# Changing a minibinder against Hafnia LpfA

The target is long polar fimbrial protein LpfA from Hafnia.

Target sequence: MNFSMKKISAQVLLCLSIAAMSSHVMAADATINISGQVVSEGCSIAANSLNVVLPDIDANTLATTGSTSEYEPFKIDFTDCSRGIAQVAISYTATGGDNSDAGMDTYWANIGTAKNVNAEIRDTGAGGADKPAQPNSTGSIIDISPATNSASENFKVRIRNNGVGAATTGTVVVNFTMVFTYV

Starting minibinder: GISSQDVWDGVNKEIKSDPEAKKEFLKYMKELGKLLKKHGNDQNHPEFQAKHREFLRFMRSVFLVYAKKQGLSIEDVKKHFPLFFDEDDQ

Structure prediction before any mutation:
Amino acid sequence: MNFSMKKISAQVLLCLSIAAMSSHVMAADATINISGQVVSEGCSIAANSLNVVLPDIDANTLATTGSTSEYEPFKIDFTDCSRGIAQVAISYTATGGDNSDAGMDTYWANIGTAKNVNAEIRDTGAGGADKPAQPNSTGSIIDISPATNSASENFKVRIRNNGVGAATTGTVVVNFTMVFTYV
Amino acid sequence: GISSQDVWDGVNKEIKSDPEAKKEFLKYMKELGKLLKKHGNDQNHPEFQAKHREFLRFMRSVFLVYAKKQGLSIEDVKKHFPLFFDEDDQ
């Protein structure tokens, strides 16, 4: 009787050990912090738009130059816009170092712990248009609905190998920073 | 006619094709970004607003170049972006 219970326990422990070893394949955590802010004389950014958490990223997917994760969609909701605001013009800033081309930032720097990665962000608009959202560049003009005093702009993001070497495990944190000019 | 997005995209191309305009735009983006970080992303902060007004004056100069190249009247461009052409700016 006791031998059957011990054998079952050993098989369960072995299966758990194998599963634990398989589950030790580490993926990078990624977070995008949306910077833009609640303004008293413009629009607010909805709270759920301020932090975008990406799925875990398998570091093996990012081992070589040109490797990328899948795109993850996100959106930014402008709410409670002051009456009379018809449009918002977006300019993007960067506050960190960037490994991209000199004088023209193409990708968003990782300020997290994972090495040899950066992020590509694209603006997909309201209807699936697709253009780069690049640091230190102008972005879209977003039309504010006069009926709701609100708007929504769709984006997508992916993490990529930056060409310096194999990506390491760690966190990916991107500050997606915008300057709003209300028109 | 021409849309606000068409004008905005055209101005972006003017900036990127002119090394001096590109350098100046990059300077303003970096300065505005630092002020956002310093002041908790408060775009109403007086220090941010002062720098933002300087940025708007710079962008006005680019709008004027764009309008001249496109054969557009200044009034057509002002219609889309009146904040960039506020003559009462200091």

The structures are computed, and every effect on binding described here comes from a calculated assessment of the interface rather than an experiment.

## Round 1

With W8N in helix 1 and N41V in a loop, the design ranks worse than the start. The binder's Trp8 lies against target Ala89, Thr138 and Ile141 and hydrogen-bonds to the Gly139 backbone. Asparagine keeps that bond and the Ile141 contact but cannot cover the rest. Val41 settles against target Ser35 and Gly36, so the missing indole surface is the likelier cost.

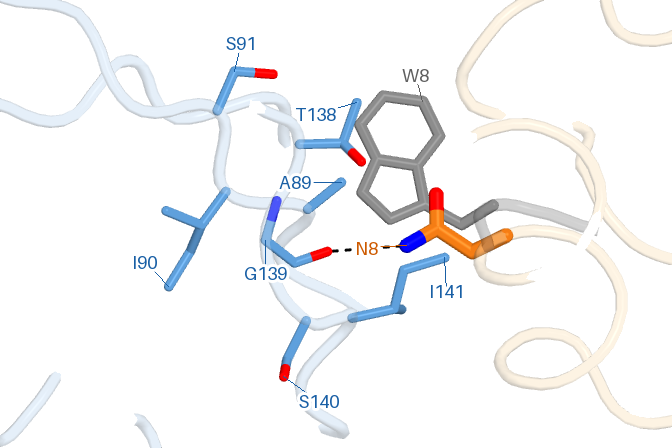
W8N near target Ala89, Thr138, Gly139 and Ile141, with the old side chain gray, the new one orange and target residues blue. In every panel, a dashed line is a polar contact in that particular model; the text follows the consensus of the predictions, so the two can differ.

## Round 2

K22R in helix 2 and the loop change Q43M leave the ranking essentially level, and the start remains the running best. The binder's Gln43 hydrogen-bonds to the backbone of target Met178 and Phe180. Methionine gives up those bonds but lies along Gly36, Gln37, Val179 and Phe180, perhaps a fair exchange. Position 22 loses only a faint contact with target Met104.

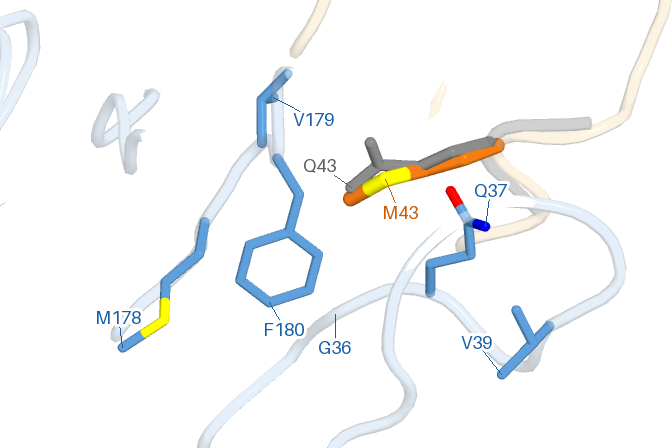
Q43M beside target Gly36, Gln37 and Met178 through Phe180.

## Round 3

F25Y and G33M, both in helix 2, underperform badly in silico. No reliable complex emerges, so there are no new contacts to read. The binder's Phe25 normally rests on target Asn136, Ser137 and Thr138, while Gly33 sits just off Thr93 and Thr95. Either an added hydroxyl or a long methionine might crowd the interface.

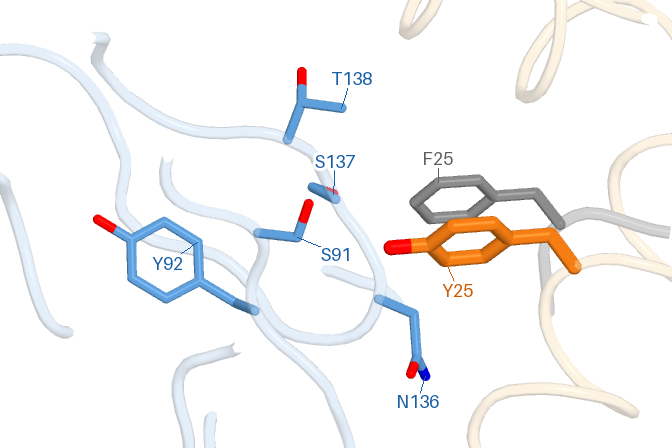
F25Y with target Asn136, Ser137 and Thr138.

## Round 4

The loop changes Q43Y and L83A rank worse than the running best. Tyr43 contacts target Gly36 and Gln37 and keeps the backbone bond to Met178, but loses the one to Phe180. Unlike methionine, it gains no hold on Val179, which may leave that loss unpaid. Ala83, like the leucine, only grazes target Tyr182, though its smaller size could matter too.

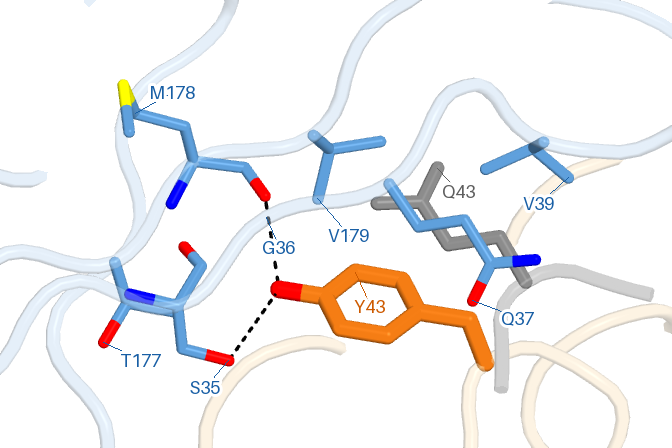
Q43Y near target Gly36, Gln37 and Met178.

## Round 5

S4H in helix 1 and M29Y in helix 2 together rank far worse, and the binder cannot be placed with any certainty. In the running best, Ser4 hydrogen-bonds to target Gln87, and Met29 stretches across target Ser91, Thr93 and Asn136. Both replacements bring rigid rings to occupied sites, but we cannot separate their effects.

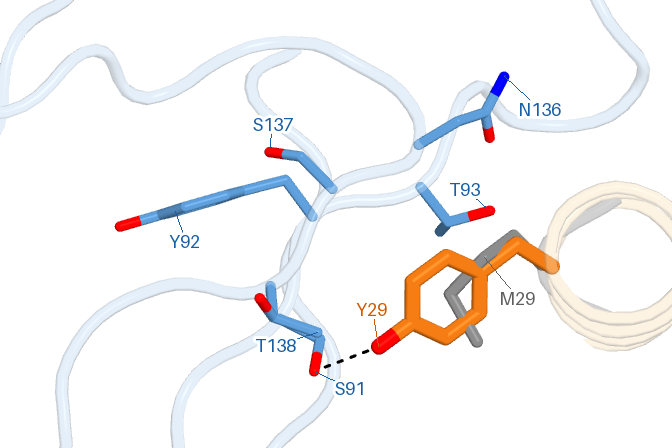
M29Y among target Ser91, Thr93 and Asn136.

## Round 6

Combining H52S in helix 3 with the loop change F84Y makes the design underperform by a wide margin. The binder's His52 both rests against target Thr181 and hydrogen-bonds to it. Ser52 instead engages target Val39, while Tyr84 bonds to Thr181. The binder moves on the target, losing its bonds to Gln87 and the Phe180 backbone, which suggests the original pair helps hold it in register.

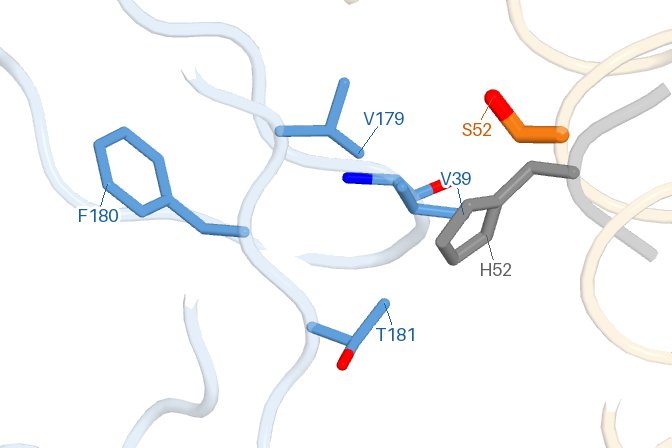
H52S with target Val39 and Thr181.

## Round 7

H80N at the end of helix 4 and F81V in the following loop rank about the same as the running best, and neither is kept. His80 only brushes target Val183, whereas Phe81 leans on target Ile141. Neither replacement holds a contact, and the binder's Asp9 loses its salt bridge to target Lys131. New contacts from binder Leu56 to Thr181 and Leu83 to Val183 may compensate.

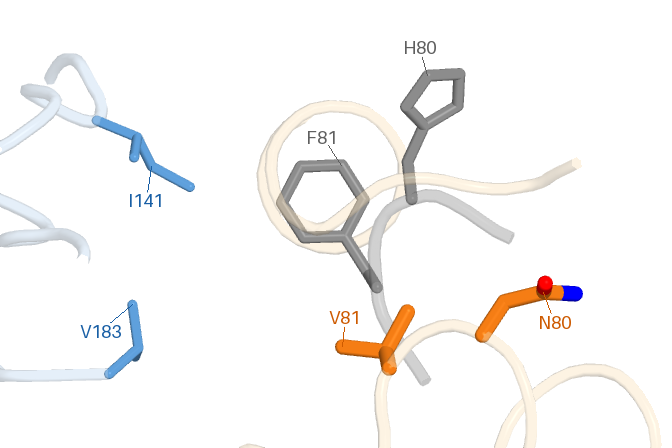
F81V and H80N beside target Ile141 and Val183.

## Round 8

The design carrying K22I in helix 2 and H52W in helix 3 ranks far worse, with no trustworthy binding arrangement. Lys22 has little contact to lose, so suspicion falls on position 52, where tryptophan may be too bulky to reproduce histidine's fit against target Thr181. That remains an inference, since isoleucine could also disturb helix 2.

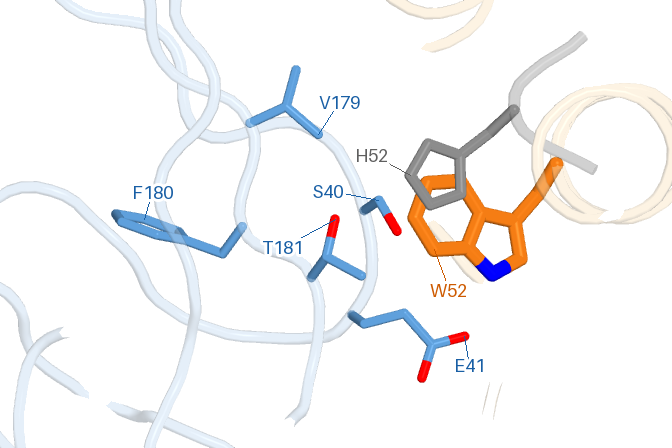
H52W near target Val179, Phe180 and Thr181.

## Round 9

Q5T in helix 1 and L32G in helix 2 underperform heavily in silico. The binder's Gln5 lies along target Ser140 and Ile141 and bonds to the Ile141 backbone, while the shorter threonine merely skims Lys131. Gly32 gives up leucine's hydrophobic contact with target Val179 and may also loosen the helix. Separate parts of the interface lose their hold together.

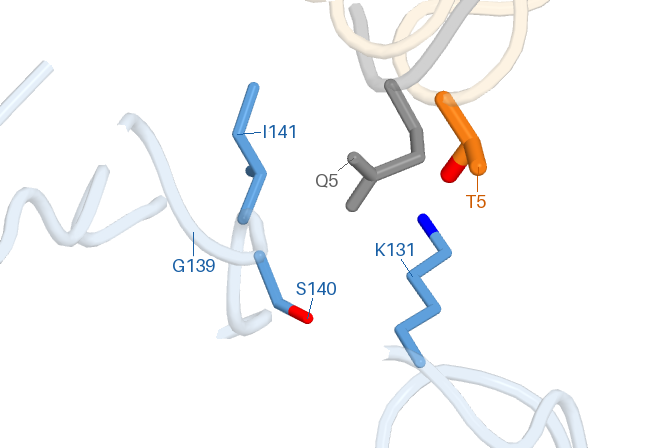
Q5T with target Lys131, Ser140 and Ile141.

## Round 10

With G33N and K37Q, both in helix 2, the design outperforms the start in silico and becomes the running best. Gly33 hardly reaches the target, but asparagine fits against Thr93, Ala94 and Thr95, hydrogen-bonding to Thr93 and the Ala94 backbone. A compact amide suits this surface of hydroxyls and exposed backbone. The binder's Gln37 only brushes Thr95, so Asn33 probably contributes more, although both changes go forward.

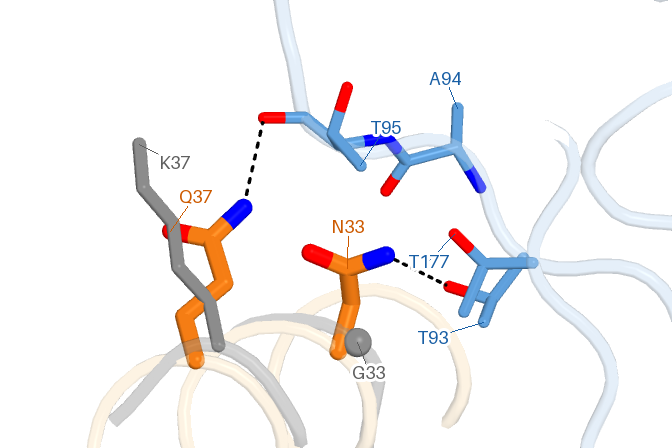
G33N and K37Q beside target Thr93, Ala94 and Thr95.

## Round 11

F55W in helix 3 and the loop change L83M rank better than the running best, and both are carried forward alongside Asn33 and Gln37. Trp55 makes firm contact with target Ser91, which phenylalanine scarcely reaches, while the binder's Met29 lets go of it. Flexible Met83 settles onto target Thr181 and Val183. Each seems to close a small gap, and we cannot say which matters more.

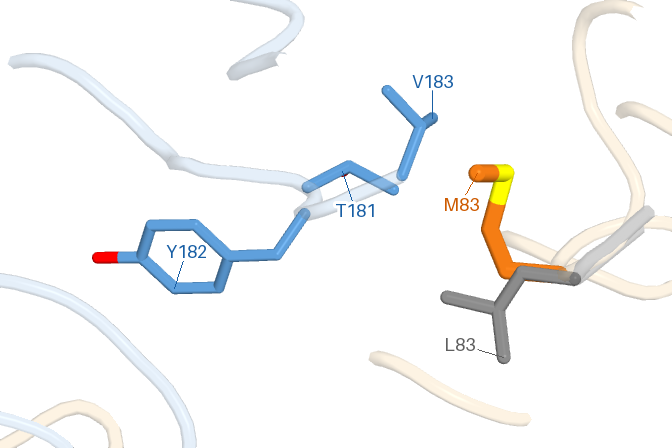
L83M along target Thr181, Tyr182 and Val183.

## Round 12

N12W in helix 1 and L56I in helix 3 make no appreciable difference to the ranking and are not adopted. The binder's Asn12 hydrogen-bonds to the side chain and backbone of target Thr138. Tryptophan instead spreads over Met104, Ser137 and Thr138, and the extra surface plausibly offsets the lost bonds. Position 56 stays at the margin of target Thr181.

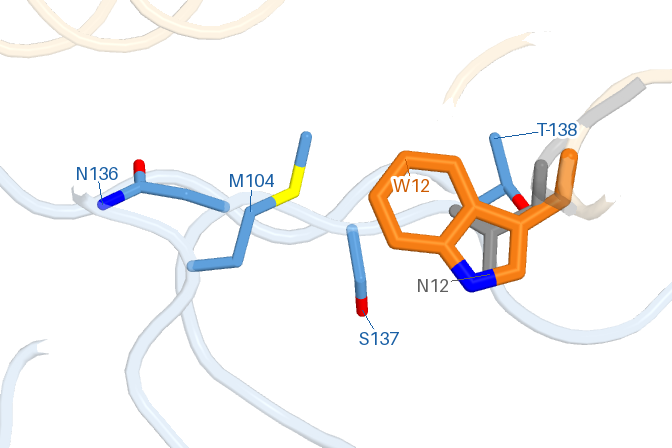
N12W near target Met104, Ser137 and Thr138.

## Round 13

Q5E in helix 1, paired with the loop change F81A, ranks worse. In the running best, Gln5 bonds to the backbone of target Gly139 and Ile141. Glutamate has similar reach but no side-chain hydrogen-bond donor, and keeps only a glancing contact with Ile141. Ala81 leaves Ile141 altogether. Since Phe81 was lost without net cost in round 7, glutamate is the stronger suspect.

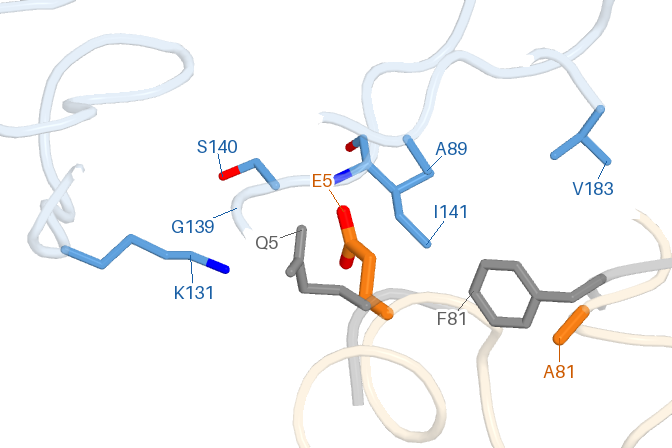
Q5E and F81A around target Gly139, Ser140 and Ile141.

## Round 14

L26Y in helix 2 and the loop change N41Q rank level with the running best, which stays as it is. Tyr26 keeps leucine's contact with target Asn136 and adds a hydrogen bond to Asp105. Gln41, however, loses asparagine's bond to target Ser35, and the binder's Asn33 loses its bond to the Thr93 backbone. The gains and losses appear to cancel.

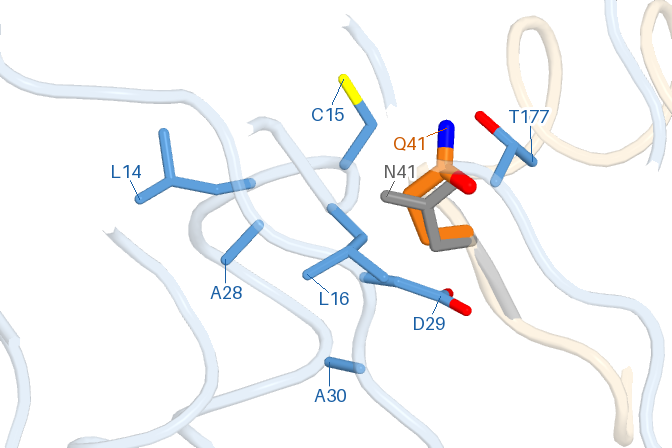
N41Q with target Leu14 through Leu16, Ala28 through Ala30 and Thr177, with the old binder overlaid on the new pose.

## Round 15

W8I in helix 1 and N33Y in helix 2 drastically underperform the running best in silico. Ile8 still contacts target Thr138 and Ile141, but loses Ala89 and the backbone bonds to Ile90 and Gly139. Tyr33 covers target Thr93 through Thr95 and reaches Thr177, yet lacks asparagine's bonds to Thr93. At both sites contact survives without hydrogen bonding, which apparently is not enough.

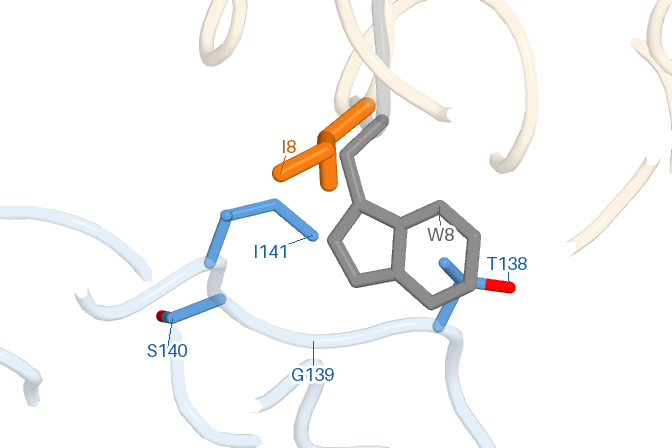
W8I beside target Thr138 through Ile141, with the old binder overlaid on the new pose.

## Round 16

The design ranks worse with Q5K in helix 1 and Q37K in helix 2. Lys5 forms a salt bridge with target Asp143 and still touches Ile141, but gives up glutamine's backbone bonds to Gly139 and Ile141. The binder's Trp8 and Asn12 also lose backbone bonds nearby. Restoring Lys37 leaves the slight contact with target Thr95 unchanged, so the disturbance along helix 1 is the likelier explanation.

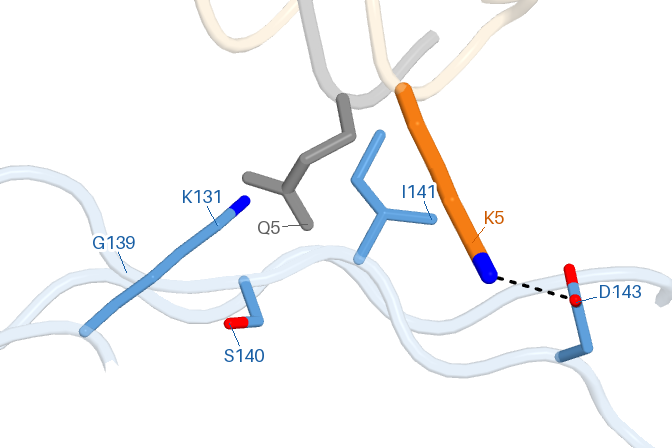
Q5K near target Gly139, Ile141 and Asp143.

## Round 17

M29Y in helix 2, now with the loop change D42E, underperforms the running best in silico. Tyr29 keeps contact with target Thr93 and Asn136 and bonds to Ser91, but methionine's backbone bond to Thr93 is gone. The binder's Trp55 also loses Ser91, suggesting that the rings compete for that spot. Position 42 gives up only a marginal contact with target Gln37.

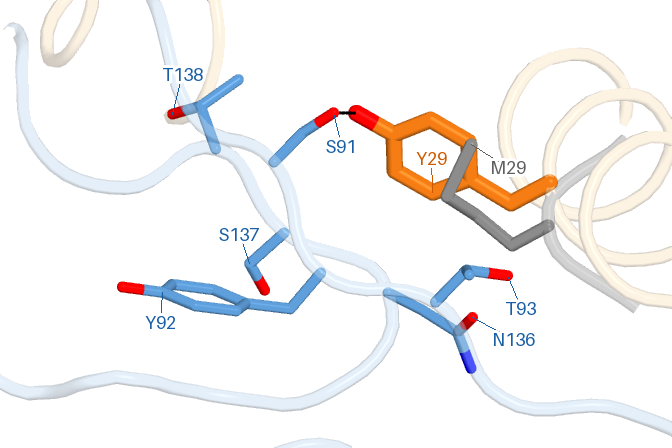
M29Y against target Ser91, Thr93 and Asn136.

## What LpfA wants from a binder

The best design overall comes from round 11 and carries G33N, K37Q, F55W and L83M. It ranks far better than the start, and its interface is predicted with confidence.

Final minibinder: GISSQDVWDGVNKEIKSDPEAKKEFLKYMKELNKLLQKHGNDQNHPEFQAKHREWLRFMRSVFLVYAKKQGLSIEDVKKHFPMFFDEDDQ

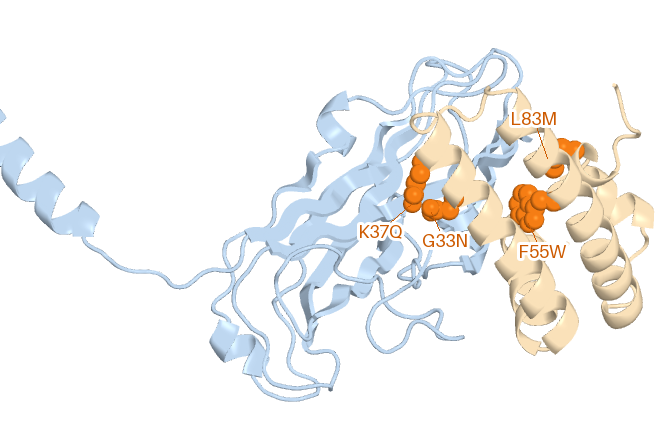
The final complex, with the target pale blue, the binder pale orange and the side chains that differ from the start as orange spheres.

The predictions favor a binder that hydrogen-bonds to the target's exposed backbone while closely covering its small side chains. Because every change was tested in a pair, the preferences at single positions are inferences.

In helix 1, they favor Gln5, a long neutral amide, and Trp8, a broad ring that can also donate a hydrogen bond, against the target strand from Thr138 to Ile141. In helix 2, they favor Phe25 and flexible Met29 near target Asn136, hydrophobic Leu32 on Val179, and compact, polar Asn33 at Thr93. Around target Thr181 and Val183, the preferred binder residues are His52, Met83 and Phe84, with Trp55 reaching across to Ser91. Binder Gln43 bonds to the backbone of target Met178 and Phe180, although methionine appears acceptable there, and positions 12, 26 and 81 also show some latitude.

The predictions argue against shortening or charging binder position 5, shrinking 8 or 32, making 52 much smaller or larger, and placing tyrosine at 29, 33 or 43. Added bulk fares best where it fills a gap and leaves the existing backbone hydrogen bonds intact.